The target is a thioredoxin-like fold domain-containing protein from a Dehalococcoidia bacterium.

Target sequence: MAQRELYLYVVDGCETCQRARARLESCKTIAARGTLVVRSLSEPSTKRPAALVGVPSVMLEGEIIAMGTPDCCAVGALLAAMDRE

Starting antibody Fv, numbered sequentially along each chain: VH: DVQLQESGPSLVKPSQTLSLTCSVTGDSITSGDWSWIRKFPGNRLEYMGYVDYDGYTYYNPSLKSRISITRDTSKNQYYLDLNSVTTEDTATYYCANQSLDYWGQGTLVTVSA VL: DIVLTQSPATLSVTPGNSVSLSCRASQSISYGLHWYQQKSHESPRLLIKYANTLESGIPSRFRGRGRGTRFRLSINSVETEDFGMYFCQQSFTFPYTFGGGTKLEIK

Structure prediction before any mutation:
Amino acid sequence: MAQRELYLYVVDGCETCQRARARLESCKTIAARGTLVVRSLSEPSTKRPAALVGVPSVMLEGEIIAMGTPDCCAVGALLAAMDRE
Amino acid sequence: DVQLQESGPSLVKPSQTLSLTCSVTGDSITSGDWSWIRKFPGNRLEYMGYVDYDGYTYYNPSLKSRISITRDTSKNQYYLDLNSVTTEDTATYYCANQSLDYWGQGTLVTVSA
Amino acid sequence: DIVLTQSPATLSVTPGNSVSLSCRASQSISYGLHWYQQKSHESPRLLIKYANTLESGIPSRFRGRGRGTRFRLSINSVETEDFGMYFCQQSFTFPYTFGGGTKLEIK
């Protein structure tokens, strides 16, 4: 099975980011398919991807696949859509 | 099955507040996110905003704080208030869940003197 | 805001023939595009979610494809109930936006 790392990019103090994180961290579909990794741009050590245009953003394999607060069903559908290709 | 139904006035005068109710049956509104969308004459659709399961709201910047979306979880209803309307706000208003797979039937609101 | 441009504006077709509708985004939206049908005096009906996933209860003659900025909706062997308006909508970033629509009409 392919292991997938979904990156959620956030900044400190961002309410929308906190909501996105809470939704995605509780998502069993993500847990079944890989790992959610939360990256804060407020941390000095965090490398900013060149593709990043805002927060919160969900990135998979170097591509921003969603922004805002997608729910677990939305992320599952995105993963399924990618698998169909 | 989730069902949504809009209710409210069909005629509103300019400068007044347009107020609509969406009644939801078949699921609790605290289990999802709930949207308002409108369709102008000429088939242009606009996503107005939504309220999430925690009650936090997200509004289209095009509406510039004229919009308010609220909910009453005890009645399983959520509401649209659009302030300071003009004739340009004449449209069919829909309530829908955030993923837009369940829609109300729509209600035409005319803004006219 | 992300602009979705649908083409053609009107598409005339004889029932039984197949058609393809286009939606182009002003920037990449990954798979975050959805297709809706709206017939006169009805609410929009979701057909395809996330570019290529058929909604439950939608006939298999509808097919979506695309990624990034270019998307297509195909209808194989158009039936008389398929005539009406078709809209694309993006959910990649808020505010979500809709295309201007394609009217599918009988030739």
């Amino acid at each position: 099975m392919a292991q997938r790392e979904l990156y959620l990019y956030v900044v400190d103090g961002c309410e929308t980011c906190q909501r996105a994180r809470a939704r995605l961290e509780s998502c069993k579909t993500i847990a079944a398919r890989g790992t959610l990794v939360v990256r804060s741009l407020s941390e000095p050590s965090t490398k900013r991807p060149a593709a990043l245009v805002g927060v919160p953003s969900v990135m998979l394999e170097g591509e921003i696949i969603a922004m805002g607060t997608p729910d677990c069903c939305a992320v599952g559908a995105l993963l399924a859509a990618m698998d169909r290709e | 099955d989730v069902q949504l139904q809009e209710s409210g006035p069909s005629l509103v005068k300019p400068s007044q507040t347009l107020s609509l109710t969406c009644s939801v049956t078949g699921d609790s509104i605290t289990s999802g996110d709930w949207s308002w969308i409108r369709k102008f004459p000429g088939n242009r659709l606009e996503y107005m905003g939504y309220v999430d399961y925690d009650g936090y709201t997200y509004y289209n910047p095009s509406l510039k704080s004229r919009i308010s979306i609220t909910r009453d979880t005890s009645k399983n209803q959520y509401y649209l208030d659009l302030n300071s309307v003009t004739t340009e706000d004449t449209a069919t208003y829909y309530c829908a869940n955030q993923s837009l797979d369940y829609w109300g039937q729509g209600t035409l609101v005319t803004v006219s003197a | 805001d992300i602009v979705l441009t649908q083409s053609p504006a009107t598409l005339s077709v004889t029932p039984g023939n197949s058609v393809s509708l286009s939606c182009r985004a002003s920037q990449s939206i990954s798979y975050g595009l959805h297709w809706y049908q709206q017939k006169s005096h009805e609410s929009p009906r979701l057909l395809i979610k996330y570019a290529n996933t058929l909604e439950s209860g939608i006939p298999s003659r509808f097919r979506g494809r695309g990624r990034g900025t270019r998307f297509r909706l195909s209808i194989n062997s158009v039936e008389t109930e398929d005539f009406g308006m078709y809209f694309c909508q993006q959910s990649f970033t808020f505010p979500y936006t809709f295309g201007g629509g394609t009217k599918l009409e009988i030739k």

All structures and changes in binding described here were predicted computationally, and none was confirmed by measurement.

## Design 1: VL Tyr50 to Phe

In this model, VL Tyr50 to Phe appeared to leave the antibody worse at binding than the starting design. The tyrosine, in CDR-L2, had packed against Ala74, Ala77 and Leu78 on a target helix. Phenylalanine keeps the ring and drops only the hydroxyl, yet the variant could not be placed on the target with confidence. The old contacts, all nonpolar, did not explain the loss. Tyrosine stayed.

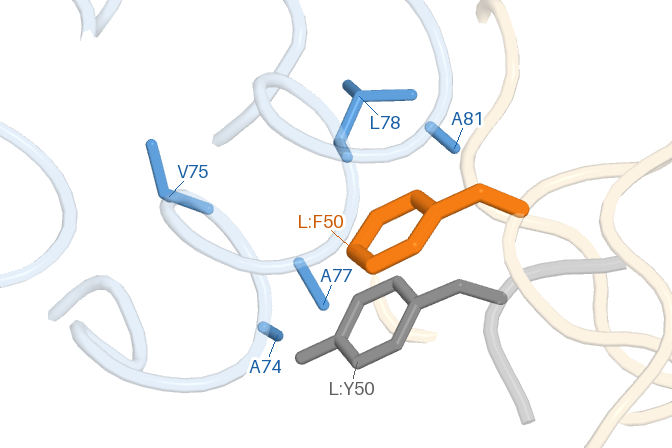
VL Tyr50 to Phe beside target Ala74, Ala77 and Leu78, with the old side chain gray, the new one orange and target residues blue. Each close-up shows one of several predicted models, with close polar atoms joined by dashes; only those that persist from model to model count as bonds in the text.

## Design 2: VH Tyr56 to Lys

With VH Tyr56 to Lys in place, predicted binding was weaker than for the starting design. This CDR-H2 tyrosine had rested against Glu15 and Arg19 on another target helix, and no reliable pose emerged without it. Lysine could in principle pair with the glutamate, but it also brings positive charge near the arginine and lacks a flat packing surface. The substitution was dropped.

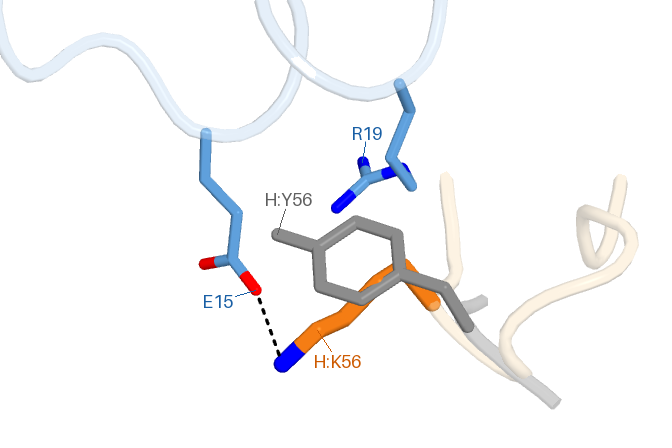
VH Tyr56 to Lys, shown with target Glu15 and Arg19.

## Design 3: VH Tyr56 to Asp

With VH Tyr56 to Asp, modelled binding weakened relative to the starting design, and the pose was again uncertain. Aspartate complements target Arg19 but could repel target Glu15. Since neither charge replaced tyrosine successfully, the position probably benefited from a broad, neutral ring lying against both side chains. The starting design remained the best design so far.

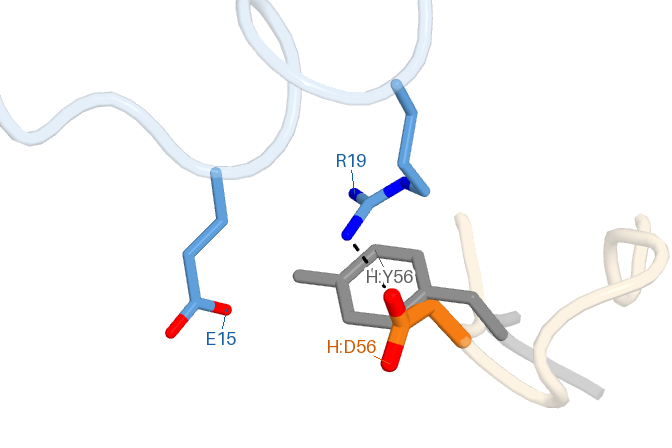
VH Tyr56 to Asp, shown with target Glu15 and Arg19.

## Design 4: VL Gly32 to Asn

The VL Gly32 to Asn variant, built from the starting design, was predicted to be a far stronger binder. The CDR-L1 glycine had made no steady contact, whereas asparagine formed a hydrogen bond to the backbone of Ile65 in a target strand. A short amide suits an exposed strand edge because it can satisfy a free backbone polar group while adding little bulk.

Elsewhere, VL Asn52 gained packing against target Arg84, and VL Phe92 lost its backbone hydrogen bond to target Met67. The new bond at Ile65 was the likeliest source of the net gain. This became the best design so far, and VL Asn32 was carried forward.

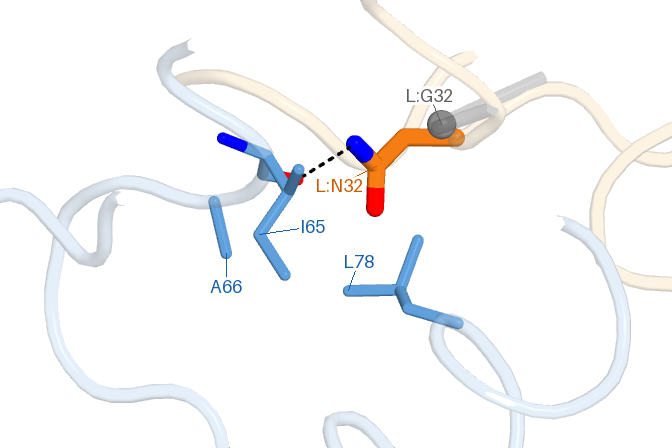
VL Gly32 to Asn, shown with target Ile65, Ala66 and Leu78.

## Design 5: VH Tyr50 to Glu and VL Phe92 to Val

In this model, VH Tyr50 to Glu with VL Phe92 to Val appeared to leave the antibody far worse at binding than design 4. The CDR-H2 tyrosine had only grazed target Thr69, while the CDR-L3 phenylalanine had covered the target strand from Ile64 through Met67. The variant had no dependable pose. Valine may have been too small to cover that stretch, but the added charge could also have hurt, and the two effects were not separated. Neither substitution was kept.

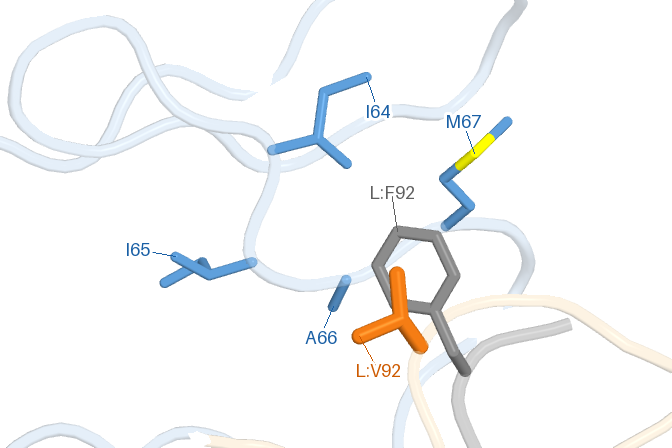
VL Phe92 to Val, shown with target Ile64, Ile65, Ala66 and Met67.

## Design 6: VL Asn32 to Tyr

With VL Asn32 to Tyr in place, the target was predicted to be engaged far less well than by design 4. The amide that had bonded to the target Ile65 backbone was gone, and the complex could not be modelled confidently. Tyrosine can form hydrogen bonds too, but its hydroxyl sits at the end of a long, rigid side chain, probably out of position for the same partner. Asparagine was retained.

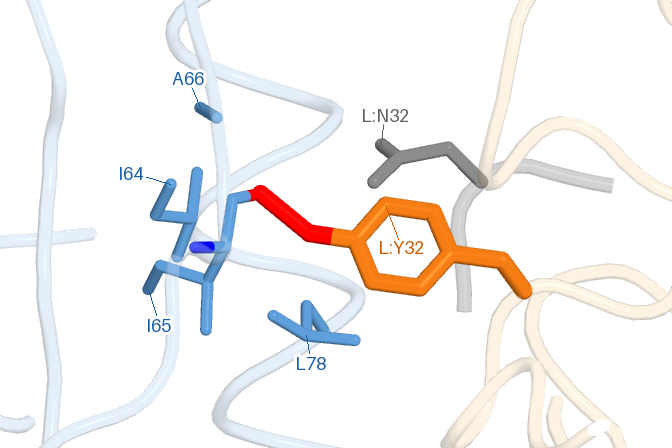
VL Asn32 to Tyr, shown with target Ile64, Ile65, Ala66 and Leu78.

## Design 7: VL Asn32 to Val

With VL Asn32 to Val, computed binding weakened sharply against design 4, which remained the best design so far. No convincing pose was found. Valine is close to asparagine in size, but its side chain cannot bond to the target Ile65 backbone. Taken together, glycine, tyrosine and valine suggested that this position needed a polar group at the right reach, and that filling the space was not enough.

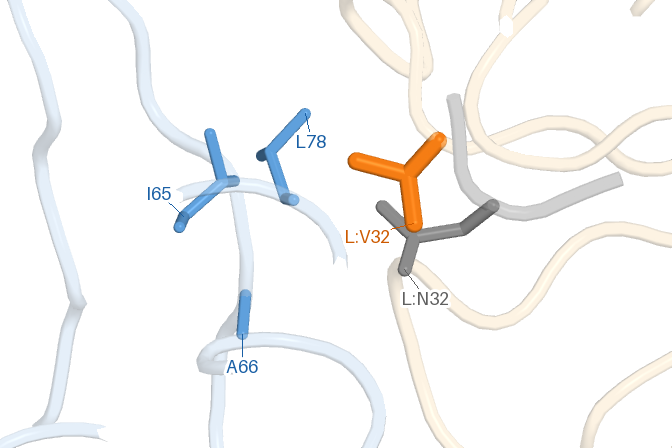
VL Asn32 to Val, shown with target Ile65, Ala66 and Leu78.

## Design 8: VL Phe92 to Gly and VL Thr93 to Ser

The variant combining VL Phe92 to Gly and VL Thr93 to Ser was predicted to be a much weaker binder than its parent, design 4. The phenylalanine had lain along target Ile64 to Met67, and the threonine had packed on Met67. Both substitutions stripped nonpolar surface from CDR-L3, and glycine also makes a loop more flexible. Either could have contributed to the lack of a well-defined pose. Both were discarded.

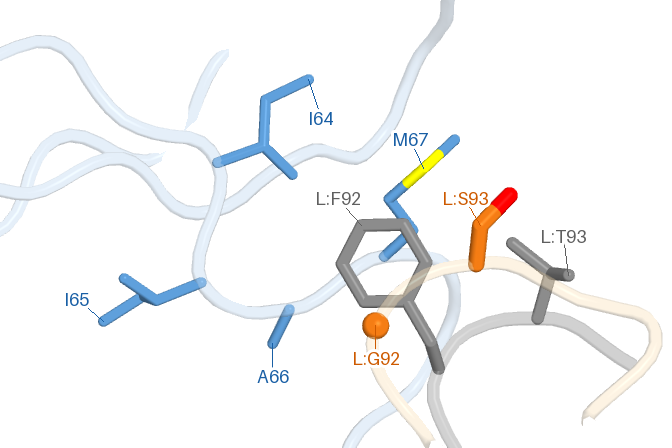
VL Phe92 to Gly and VL Thr93 to Ser, shown with target Ile64 through Met67.

## Design 9: VH Tyr56 to Asn and VL Tyr31 to Trp

In this model, VH Tyr56 to Asn with VL Tyr31 to Trp appeared to leave binding far poorer than in design 4. There, VH Tyr56 had hydrogen-bonded to target Glu15 and packed on Arg19, but asparagine only brushed Arg19. In CDR-L1, tryptophan kept the tyrosine's packing on target Ala81, Met82 and Glu85, and added Leu78 and a hydrogen bond to Glu85. VL Thr93 lost contact with target Met67.

The extra tryptophan contacts did not rescue the pair. Losing the VH ring was a plausible cause, in line with designs 2 and 3, although tryptophan was never tested alone. Neither change was kept.

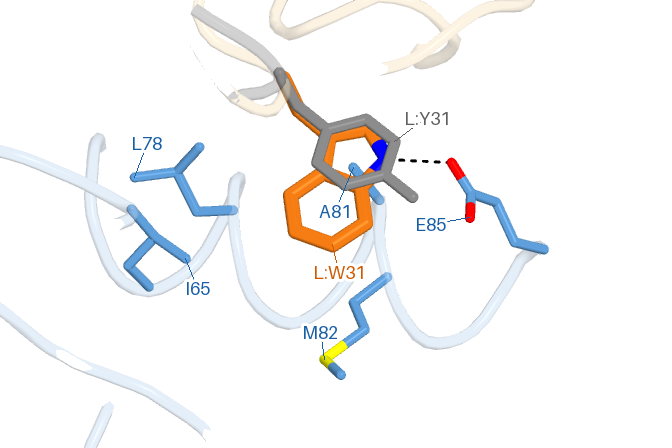
VL Tyr31 to Trp, shown with target Leu78, Ala81, Met82 and Glu85.

## Design 10: VH Asp52 to Asn and VH Asp54 to Asn

With VH Asp52 to Asn and VH Asp54 to Asn in place, modelled engagement of the target was far worse than in design 4. Both CDR-H2 aspartates had formed salt bridges with target Arg19. Afterwards, VH Asn52 had no steady contact and VH Asn54 scarcely reached target Glu15. Across the interface, VL Phe92 lost target Ile65 and VL Thr93 lost Met67. Asparagine preserves aspartate's shape without its charge, so the pairing with arginine had probably helped anchor the whole Fv. The aspartates stayed.

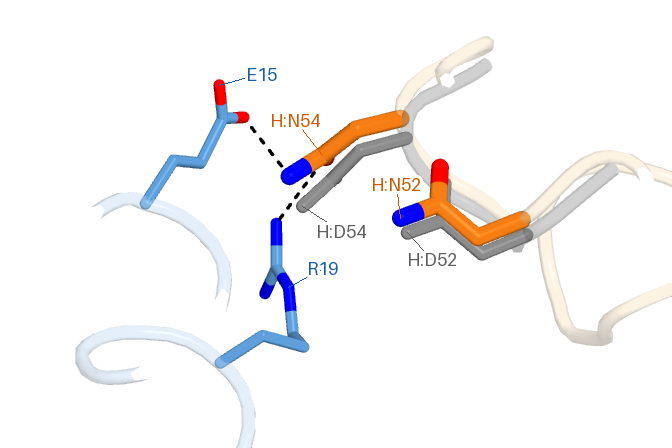
VH Asp52 to Asn and VH Asp54 to Asn near target Glu15 and Arg19, with the old binder laid onto the new pose.

## Design 11: VL Asn52 to Ser and VL Thr53 to Ile

With VL Asn52 to Ser and VL Thr53 to Ile, predicted binding fell far below that of design 4. In CDR-L2, the asparagine had bonded to the target Ala81 backbone and packed on Ala81 and Arg84, while the threonine had bonded to Arg84. Serine made only a glancing contact with Ala81, and isoleucine packed on it with no hydrogen bond. VL Thr93 again lost target Met67. The end of this target helix seemed to favor polar partners, though neither substitution could be blamed alone. Both were dropped.

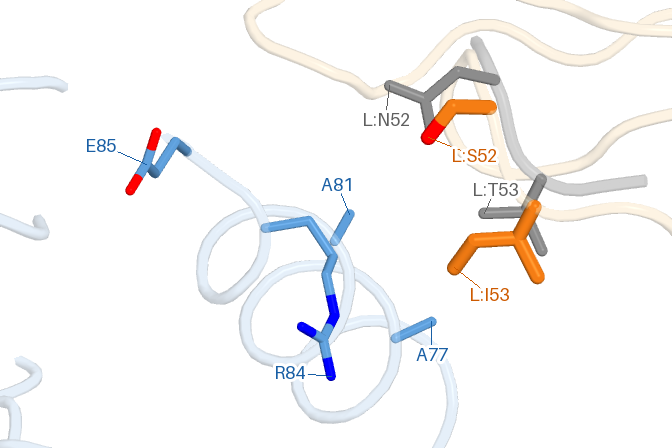
VL Asn52 to Ser and VL Thr53 to Ile, shown with target Ala81, Arg84 and Glu85.

## Design 12: VL Thr53 to Ser

The VL Thr53 to Ser variant was predicted to bind about as well as design 4, from which it was built. Serine kept the hydroxyl and the hydrogen bond to target Arg84, suggesting that threonine's methyl group contributed little. Design 4, with threonine, remained the best design so far.

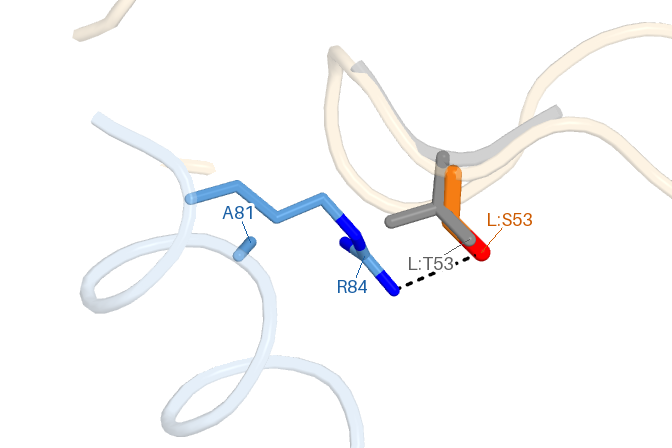
VL Thr53 to Ser, shown with target Ala81 and Arg84.

## Design 13: VL Tyr50 to Asn

In this model, VL Tyr50 to Asn appeared to leave the antibody far worse at binding than design 4, with no trustworthy pose. A small polar amide is a poor match for the nonpolar patch of target Ala74, Ala77 and Leu78 that tyrosine had covered. Since phenylalanine had also fared worse, both the ring and its hydroxyl may have mattered. Tyrosine was kept.

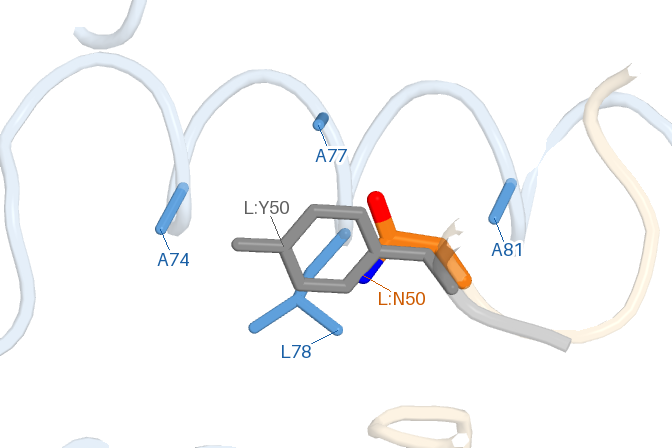
VL Tyr50 to Asn, shown with target Ala74, Ala77 and Leu78.

## Design 14: VH Asp54 to Asn and VL Asn52 to Leu

With VH Asp54 to Asn and VL Asn52 to Leu in place, the target was expected to be bound far more weakly than by design 4. The VH salt bridge to target Arg19 gave way to no steady contact. Leucine lost the hydrogen bond to the target Ala81 backbone and only skimmed Ala81 and Arg84, and VL Thr93 came off target Met67. Each chain thus gave up a polar interaction, and their shares of the loss were unknown. Neither substitution was retained.

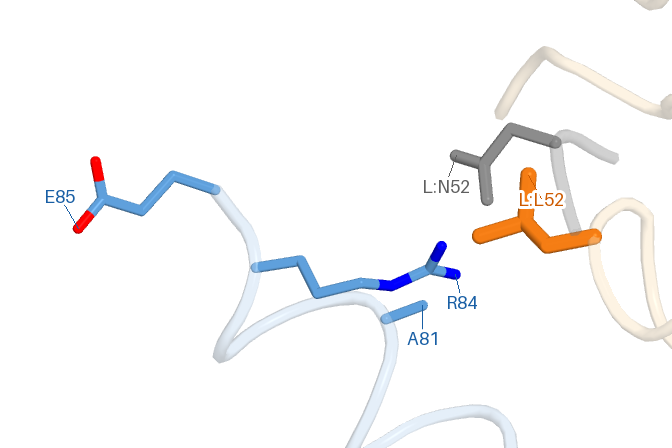
VL Asn52 to Leu, shown with target Ala81, Arg84 and Glu85.

## Design 15: VL Tyr31 to Leu

With VL Tyr31 to Leu, predicted binding improved over design 4. Leucine kept the packing on target Ala81 and Met82, a good match for an aliphatic side chain, but gave up the tyrosine's contact with Glu85. Framework residue VL Arg67 now packed on that target glutamate, and VL Ser30 gained a hydrogen bond to target Glu63. The smaller side chain may have let these neighbors settle closer. This became the best design so far, carrying VL Leu31 and Asn32.

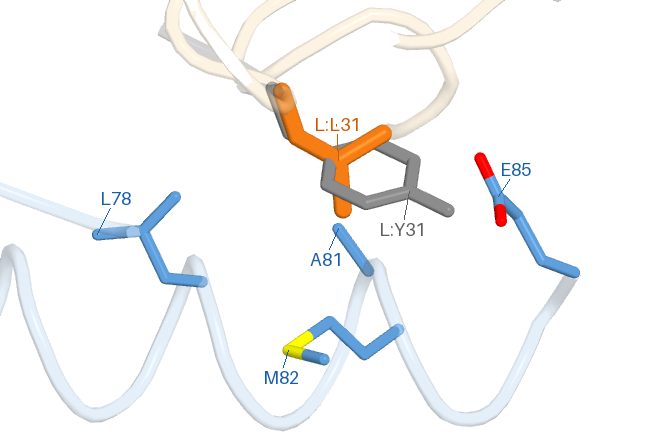
VL Tyr31 to Leu, shown with target Leu78, Ala81, Met82 and Glu85.

## Design 16: VL Thr93 to Asp and VL Phe94 to Asp

The variant with VL Thr93 to Asp and VL Phe94 to Asp, built from design 15, was predicted to be the stronger binder. Local contacts in CDR-L3 changed little: VL Asp93 still packed on target Met67, and VL Asp94 lightly touched target Gly68, where phenylalanine had made no steady contact.

The gains lay elsewhere. VH Tyr50 bonded to target Thr69, VH Asp52 added a salt bridge to target Arg23, and VL Phe92 recovered its backbone hydrogen bond to target Met67. Neither new aspartate formed a salt bridge, so the benefit may have come from a shift in how the loop or the Fv sat. It could not be assigned to either substitution, and both were kept.

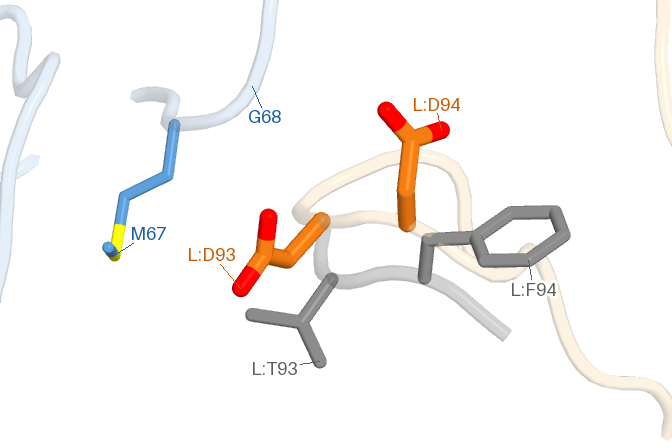
VL Thr93 to Asp and VL Phe94 to Asp, shown with target Met67 and Gly68.

## Final design

Design 16 was the best overall, with a confidently modelled interface and far stronger predicted binding than the starting design. Its substitutions were all in VL: Tyr31 to Leu, Gly32 to Asn, Thr93 to Asp and Phe94 to Asp.

Final sequence: VH: DVQLQESGPSLVKPSQTLSLTCSVTGDSITSGDWSWIRKFPGNRLEYMGYVDYDGYTYYNPSLKSRISITRDTSKNQYYLDLNSVTTEDTATYYCANQSLDYWGQGTLVTVSA VL: DIVLTQSPATLSVTPGNSVSLSCRASQSISLNLHWYQQKSHESPRLLIKYANTLESGIPSRFRGRGRGTRFRLSINSVETEDFGMYFCQQSFDDPYTFGGGTKLEIK

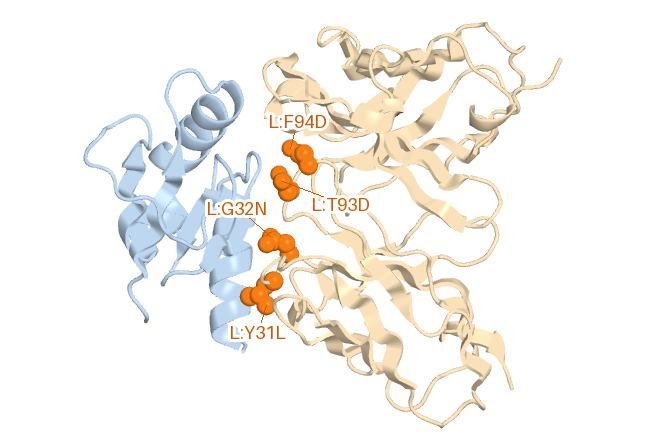
The final complex, with the target pale blue, the binder pale orange and side chains that differ from the start as orange spheres.

## What the predictions favored

Along the target's Ile64 to Met67 strand, the predictions favored backbone hydrogen bonding and nonpolar cover. A short amide at VL position 32 gave the largest gain, and VL Phe92 lay across the strand. Aspartates at VL 93 and 94 helped as a pair.

On the helix from target Ala74 to Arg84, they favored tyrosine at VL 50 and leucine over tyrosine at VL 31. Polar partners suited its end: asparagine at VL 52, and threonine or serine at VL 53. Nearby, VL Arg67 paired with target Glu63 and Glu85 in the final model.

Target Arg19 and Arg23 were met by VH Asp33, Asp52 and Asp54, flanked by VH Tyr53 and Tyr56. VH Asp33 also sat near the like charge of target Asp71, and neither it nor VH Tyr53 was varied.

The predictions argued against neutralizing the CDR-H2 aspartates, replacing VL Tyr50 or VH Tyr56, and putting a bulky or nonpolar side chain at VL 32. Shrinking VL Phe92 and replacing VL Asn52 also looked unfavorable, although each was tested only alongside another substitution.